The target was the flagellar protein FliS from Rhodospirillaceae.

Target sequence: MTNVAKALQAYGVARRAQPPLKVLVEVYDAVLTQVARAKVARVENRREDEFKCLSKATNILTEMDANLNRRDPDALAMTETLSRYYQTVIVQAHTAFRTKGDAGLDRYSSVHRQVLVMRDAWANLAGEPPLTAQEPHQEAVAG

Starting minibinder: LEHLSPKEKKKHAEEAIAIFAKMLNEEKKKLEGKYSIEETAEILIYKVIGKDGFERLKEWFEKHYGKNA

In silico complex, binder last:
């Protein structure tokens, strides 16, 4: 039995239900949803709802940063890079909230795009289609 | 600082992806190419987040976002 198979077997049925890459994609999808909702709330001048959605998105990013394994020296290049990425996105999201007018909306769109690039990278490794492919109404008809 | 261009913002994501891809290639060499890219990526995720970190993140996420609740 291979080392990967042994690790998967230790996870057993739970691995089949909740593999780590798929959980990451799910968490990133939630960030995308909350950023998009914050932008919609901004367009509709619902500033309290905008802040609630922004806070949900940044709380998820903060929690992802907090759960990085900083004890493994083989992973430090990746964990430091991911931590910097999460912190950068958090700052950008807060900046979007504070930026007036169309420039603020553009900043929300930019945050969404940056998160989408990373989400799709994880989804590809998990064997899942990118989000543009998950718009099957458009994709299947155009296909 | 606060004047990040869209190109600079995308660069951070692409930088993380490039580092992970490099780690994938290195791990694939250590594993002698015996596993798929997906399986190798999951081994790396256990290194980056750890099993305990994964469980904490999952539990926190379900508690706060209730799986479509």
């Amino acid at each position: 039995m291979t080392n990967v198979a042994k690790a998967l077997q230790a996870y057993g049925v739970a691995r089949r239900a909740q593999p780590p890459l798929k959980v990451l994609v799910e968490v990133y999808d939630a960030v995308l949803t909350q950023v998009a909702r914050a932008k919609v709330a901004r367009v509709e001048n619902r500033r309290e709802d905008e802040f609630k959605c922004l806070s949900k998105a940044t709380n998820i990013l903060t929690e992802m940063d907090a759960n990085l394994n900083r004890r493994d020296p083989d992973a430090l290049a990746m964990t430091e890079t991911l931590s910097r990425y999460y912190q950068t996105v958090i700052v950008q999201a807060h900046t979007a909230f504070r930026t007036k007018g169309d420039a603020g909306l553009d900043r929300y769109s930019s945050v969404h795009r940056q998160v989408l690039v990373m989400r799709d990278a994880w989804a590809n490794l998990a064997g899942e289609p990118p989000l543009t492919a998950q718009e099957p109404h458009q994709e299947a008809v155009a296909g | 600082l606060e004047h990040l261009s869209p190109k600079e913002k995308k660069k951070h994501a692409e930088e993380a992806i490039a580092i992970f891809a490099k780690m994938l290639n290195e791990e694939k060499k250590k594993l002698e190419g015996k596993y798929s890219i997906e399986e190798t990526a999951e081994i790396l995720i256990y290194k980056v987040i750890g099993k305990d970190g994964f469980e904490r993140l999952k539990e926190w996420f379900e508690k706060h976002y209730g799986k479509n609740a």

All structures and binding effects described here were predicted by computation, and none was measured.

In the presence of K30R and E39R, predicted binding appeared unaffected. Binder position 30, in helix 1, had no lasting contact with the target as either lysine or arginine. In helix 2, E39 had rested against target V4, which the new arginine no longer did. Even a charge reversal seemed to matter little there, and the starting design remained the incumbent.

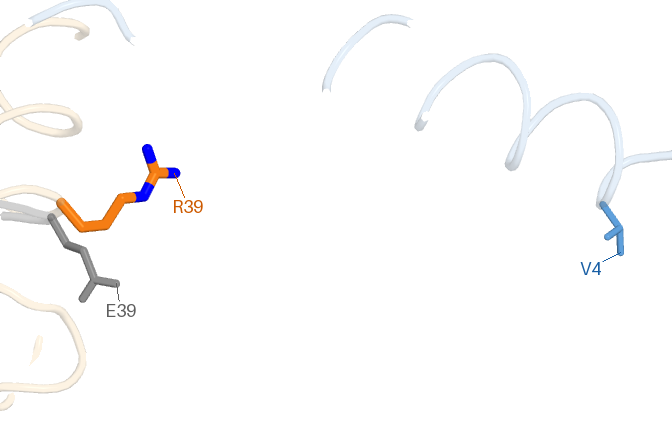
E39R near target V4, with the old side chain in gray, the new one in orange and target residues in blue. In every panel, a dashed line is a polar contact in that particular model; the description keeps to bonds found in a majority of the models.

For H12W, A13Y and E42W together, the computed binding outlook was strongly negative, and the variant was dropped. In helix 1, H12 had lain against target R84, Y85 and T88, and A13 against Y85. In helix 2, E42 had formed a salt bridge with target R15 and touched P20 and L21. The variant could not be placed reliably on the target. Crowding by the large aromatic rings was a plausible cause, but no single mutation could be blamed.

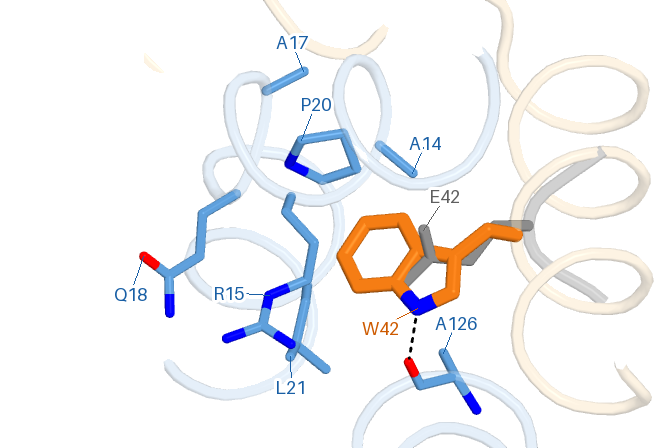
E42W with target R15, P20, L21 and their neighbours.

For modelled binding, W60F was inconsequential, so the incumbent kept its tryptophan. The phenylalanine in helix 3 met the same target residues, N59, I60 and E63, suggesting that a smaller aromatic ring covered this patch adequately.

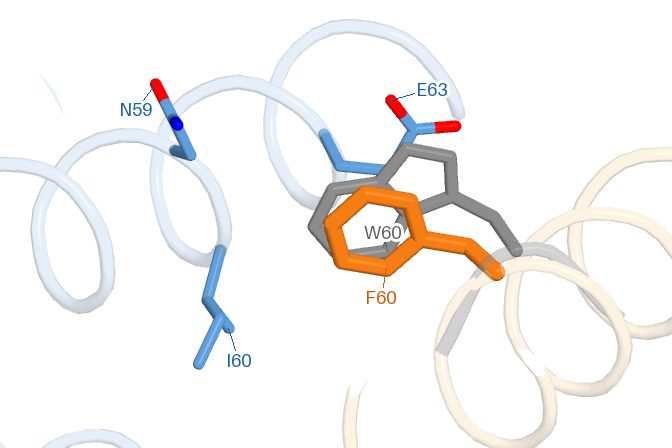
W60F beside target N59, I60 and E63.

Under K9I and L57A, predicted affinity moved downward, and neither was kept. In helix 1, K9 had touched target Q92, while isoleucine also reached Y85, T88, V89 and Q114. In helix 3, however, L57 had sat against target E63, M64 and N67, and alanine only grazed M64. Binder F61 also lost target V27. The thinner packing of helix 3 may have outweighed the new contacts, although the mutations were not tested separately.

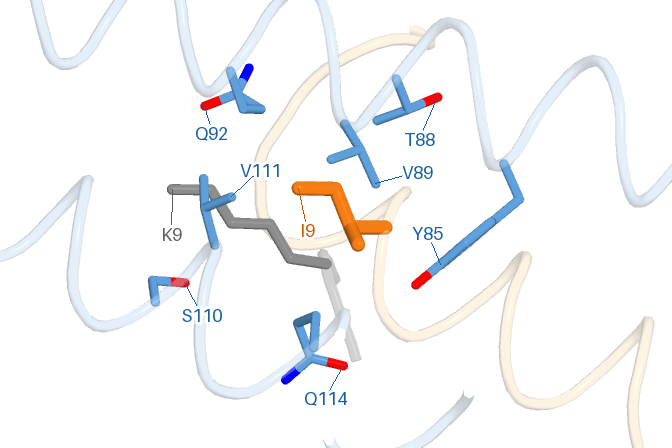
K9I among target residues including Y85, T88, V89, Q92 and Q114.

The binder with P6Q and K58M was predicted to be a comparable hit to the incumbent, which stayed. Near the start of helix 1, glutamine hydrogen-bonded to target S110, which proline had only brushed. In helix 3, methionine leaned on target V23, whereas lysine had leaned on Q18. A hydrogen bond at the edge of an interface competes with water, which might explain why gaining one made no evident difference.

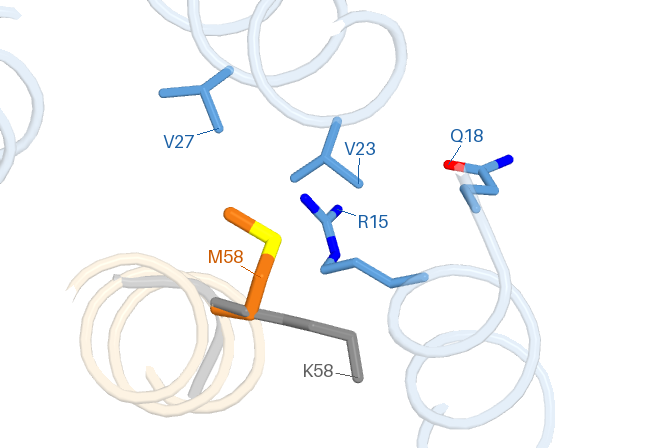
K58M with target R15, Q18, V23 and V27.

With F54V present, modelled binding appeared unchanged, and the mutation was not adopted. The helix 3 phenylalanine had spanned target Y11, P20 and V23. Valine retained only P20, while binder L57 picked up target V27. Either the full reach of the ring was dispensable or the neighbouring leucine made up for it.

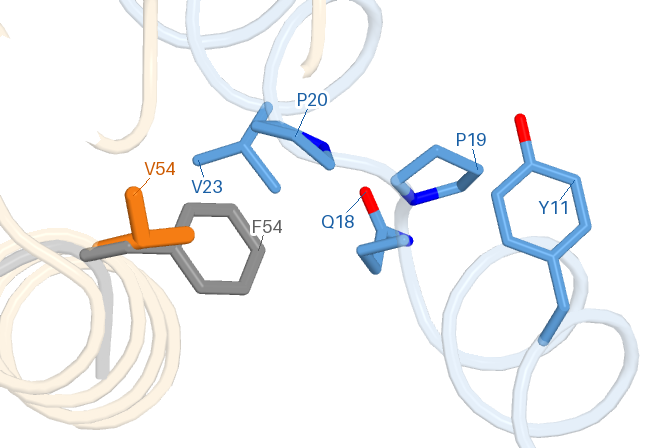
F54V near target Y11, Q18, P19, P20 and V23.

The predicted outlook for K9E, E15Y and Y65H was neutral, leaving the incumbent in place. Binder position 9 traded its packing against target Q92 for a backbone hydrogen bond with Q114. Tyrosine at 15, in helix 1, stayed on target T81 but gave up the salt bridge to R84. In helix 3, Y65 had touched target K56 and I60 and hydrogen-bonded to the K56 backbone, whereas histidine made no persistent contact. These interactions looked expendable, unless opposing effects had cancelled.

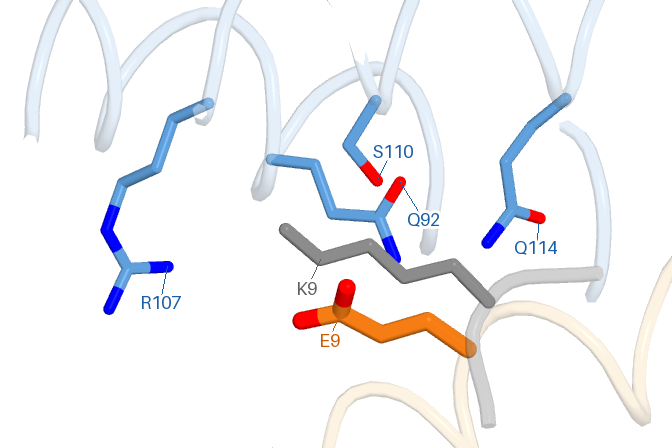
K9E with target Q92, R107, S110 and Q114.

For predicted binding, the pair E15S and F61S was harmful, and it was discarded. Serine at 15 lost the salt bridge to target R84 and scarcely reached T81. In helix 3, F61 had covered target E26, V27 and A30, and serine only skimmed the latter two. Because the previous variant had tolerated losing the same salt bridge, removing the ring from this largely hydrophobic patch was the likelier cause, though reduced packing on T81 could have contributed.

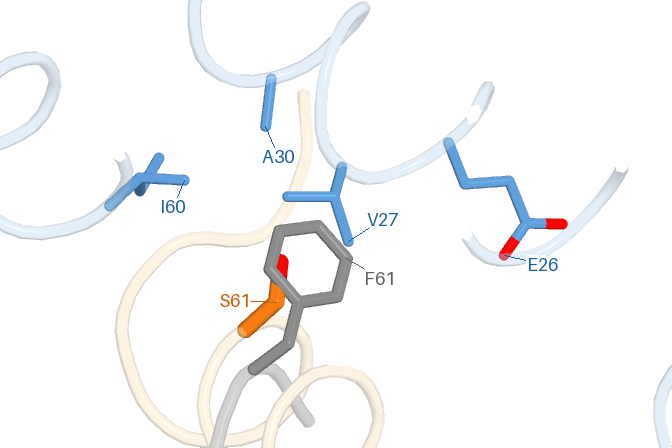
F61S facing target E26, V27, A30 and I60.

Under F20L, K47Q and L57Y, computed affinity fell, and the incumbent stood. The binder shifted on the target, and position 20 in helix 1 went from touching target M78, W122 and L125 to touching M78, L82 and M118. Position 47 in helix 2 kept its hydrogen bond to target N69, as was reasonable for a bond made by the backbone. Tyrosine at 57 retained the leucine's partners and added target V27. Lost aromatic packing at 20 or extra bulk at 57 could have been responsible, but the contacts did not settle it.

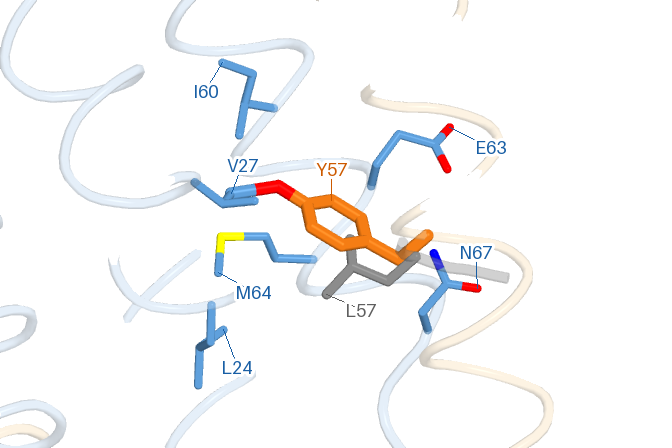
L57Y among target L24, V27, I60, E63, M64 and N67.

The binder with P6H was a comparable hit in the predictions and did not replace the incumbent. Histidine both packed against target S110 and hydrogen-bonded to it, where proline had made only glancing contact. Meanwhile, binder E15 lost its salt bridge to target R84. As with glutamine, engaging S110 from here brought no net gain.

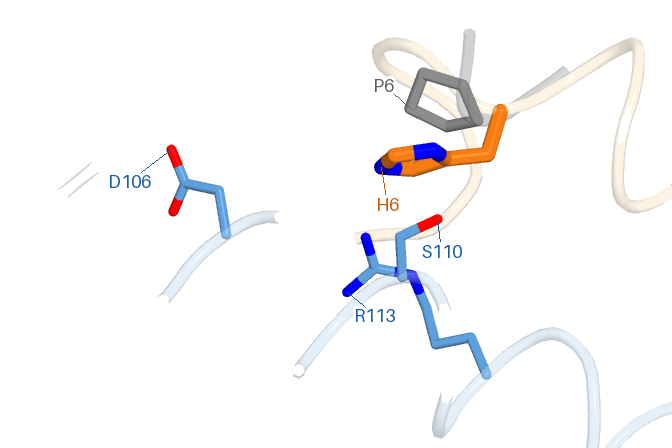
P6H beside target D106, S110 and R113.

In the presence of E39Q, computed binding appeared unaffected, so glutamate stayed. Glutamine removed the negative charge and let go of target V4. This single mutation supported what the arginine variant had suggested, that the contact between binder position 39 and the target's N-terminal stretch contributed little.

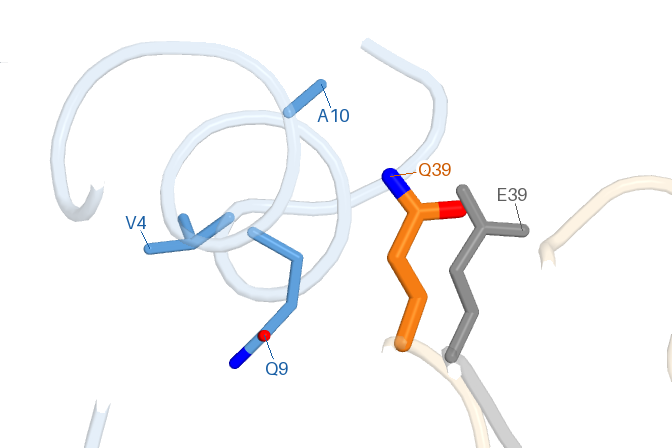
E39Q near target V4, Q9 and A10.

For P6V, K9Q and L57I, the modelled outlook was neutral, and none was carried forward. Valine at 6 found no regular partner, and glutamine at 9 left target Q92 for faint contact with S110 and Q114. Isoleucine at 57 lost target E63 but held M64 and N67. Set beside the alanine and tyrosine variants, this was consistent with a preference for a medium-sized aliphatic side chain at 57, although each came with other mutations.

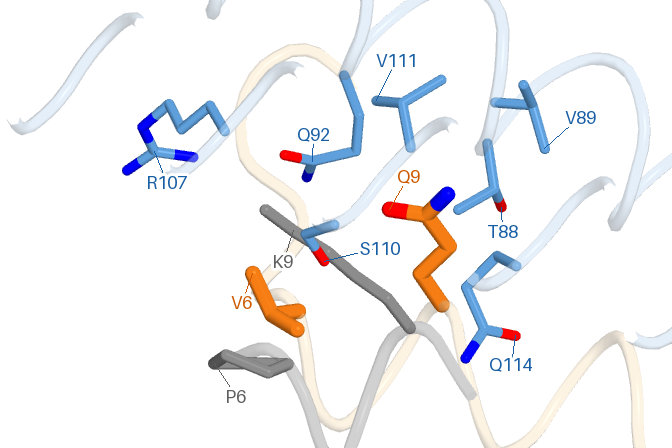
K9Q and P6V with target residues including Q92, R107, S110 and Q114.

For predicted binding, L4A with E15L was inconsequential, and the incumbent was retained. L4, in the binder's opening loop, had only grazed target T88 and Q92, and alanine lost even that. Leucine at 15 still lay against target T81 but could not form the salt bridge to R84, another sign that this position did not need a charge.

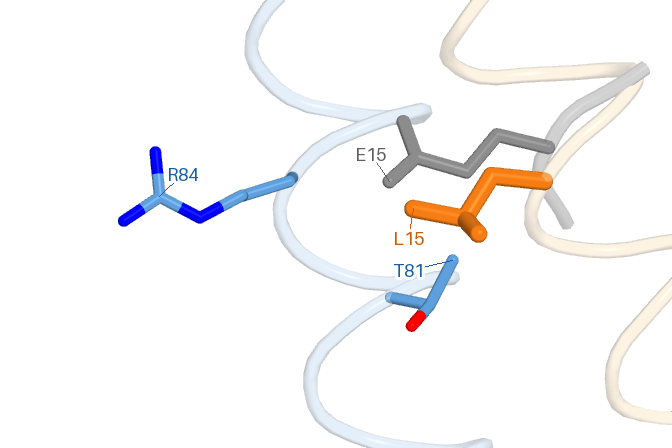
E15L beside target T81 and R84.

Under E39V, V48I and Y65V, predicted affinity moved upward, and this variant became the incumbent. Valine at 39 released target V4, and valine at 65 kept target I60 while losing K56. In helix 2, isoleucine at 48 preserved both the backbone-to-backbone hydrogen bond with target N69 and the packing against M78. Elsewhere, binder A16 gained target M118, and binder E15 lost its salt bridge. The extra carbon of isoleucine may have filled the space beside M78 more snugly, but its partners were unchanged and its effect was never isolated.

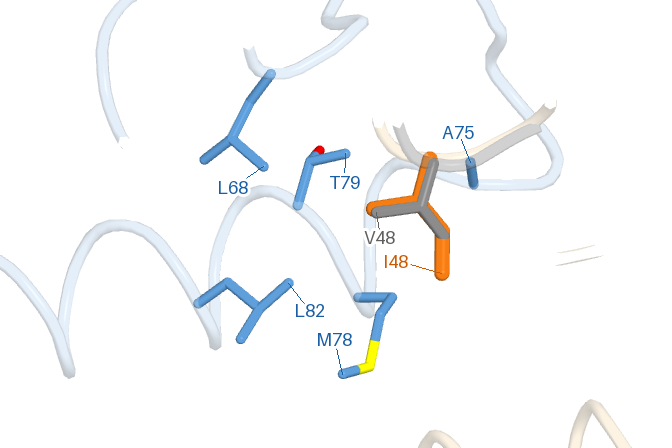
V48I among target L68, A75, M78, T79 and L82.

The binder with F20Y was predicted to be a far stronger hit than the incumbent, and it took over. Phenylalanine had touched target M78, W122 and L125. Tyrosine kept M78 and W122, left L125 and reached L82 and M118. The whole binder shifted as well: its P6 met target R107, its K9 met target V91, and its A13 moved from target Y85 to T88.

No hydrogen bond to the target appeared for the new hydroxyl, so the gain probably reflected how helix 1 was now seated. The earlier leucine variant had also reached L82 and M118 but had lost W122, hinting that it took an aromatic ring to span this hydrophobic pocket.

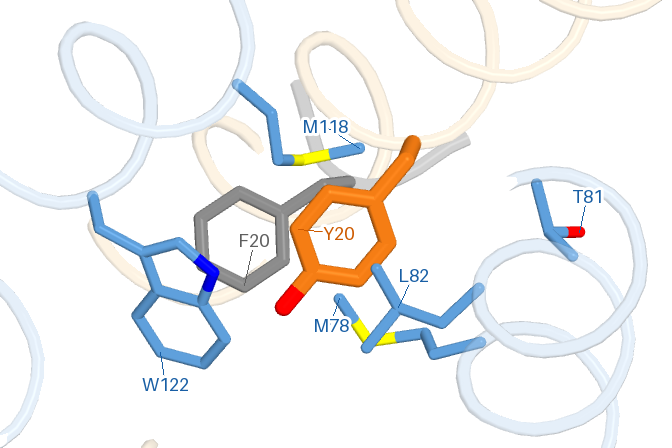
F20Y with target M78, T81, L82, M118 and W122, the old binder overlaid on the new pose.

In the presence of E42P and F54M, modelled binding appeared greatly diminished, and both were rejected. Direct contacts changed little: proline at 42 kept target P20 and added Q18, while methionine at 54 kept target P20 and V23. Nearby in helix 2, however, binder A41 lost target L21 and binder I45 lost target L24, and in helix 1 M23 lost target T81. Proline lacks the backbone NH used in helical hydrogen bonds, and position 54 had earlier tolerated valine, so distortion of helix 2 was the more plausible explanation, though unproven.

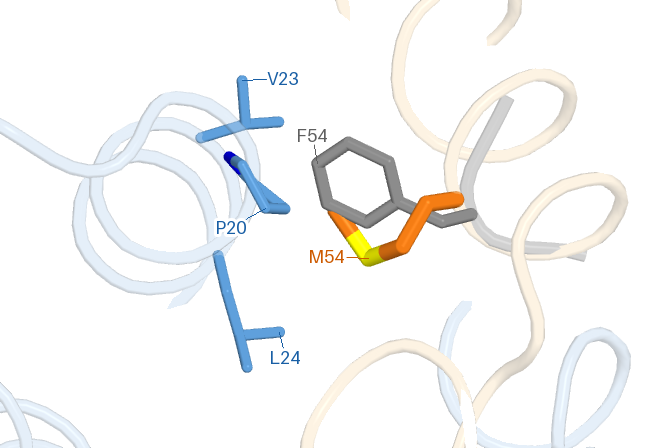
F54M beside target P20, V23 and L24.

For A16D with Y20F, the predicted outlook was positive, and both were carried forward. In helix 1, alanine had touched target Y85. Aspartate kept that contact, added T81 and R84, and formed a salt bridge with the positively charged R84. Binder K10 also gained target S110. The restored phenylalanine held the same target residues as tyrosine, M78, L82, M118 and W122, so this arrangement did not require the hydroxyl here. The new contacts pointed to aspartate as the source of the gain, but it was not tried alone.

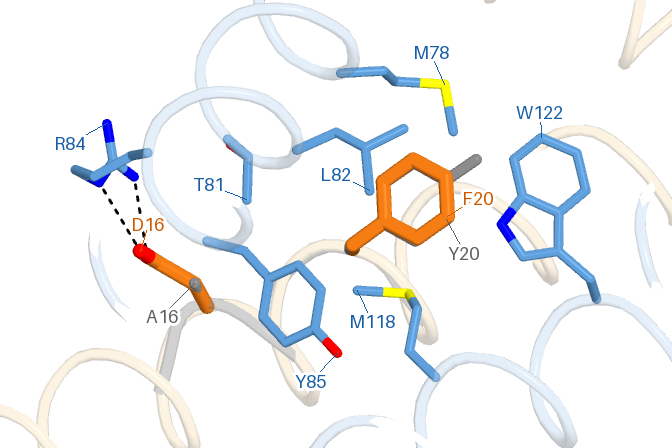
Y20F and A16D with target M78, T81, L82, R84, Y85, M118 and W122.

That variant was the best overall. It differed from the start by A16D, E39V, V48I and Y65V, and it was predicted to bind far better, with a confidently modelled interface.

Final sequence: LEHLSPKEKKKHAEEDIAIFAKMLNEEKKKLEGKYSIEVTAEILIYKIIGKDGFERLKEWFEKHVGKNA

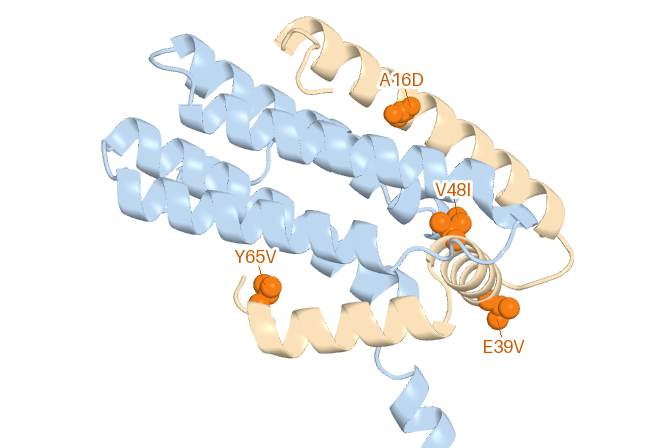
The whole final complex, with the target in pale blue, the binder in pale orange and the side chains that differ from the start as orange spheres.

Overall, the predictions favored a binder that laid hydrophobic side chains from all three helices against FliS. In helix 1, that meant an aromatic ring at 20 reaching target M78, L82, M118 and W122, flanked by binder I17, M23 and L24, with an aspartate at 16 facing target R84. In helix 2, binder A41 and I45 covered the region around target L21, while binder residues 47 to 49 used their backbone to bond with target N69, and isoleucine suited position 48. In helix 3, the favored choices were leucine or isoleucine at 57 against target M64, an aromatic ring at 60 against target I60, and phenylalanine at 61 over target V27 and A30.

Binder positions 6, 15, 39 and 65 appeared permissive, and hydrogen bonds from position 6 to target S110 offered no predicted advantage. The warnings all came from combined mutations and were therefore less certain, but the predictions argued against putting bulky aromatics at 12, 13 and 42 together, introducing proline into helix 2, and cutting 57 or 61 down to a small side chain.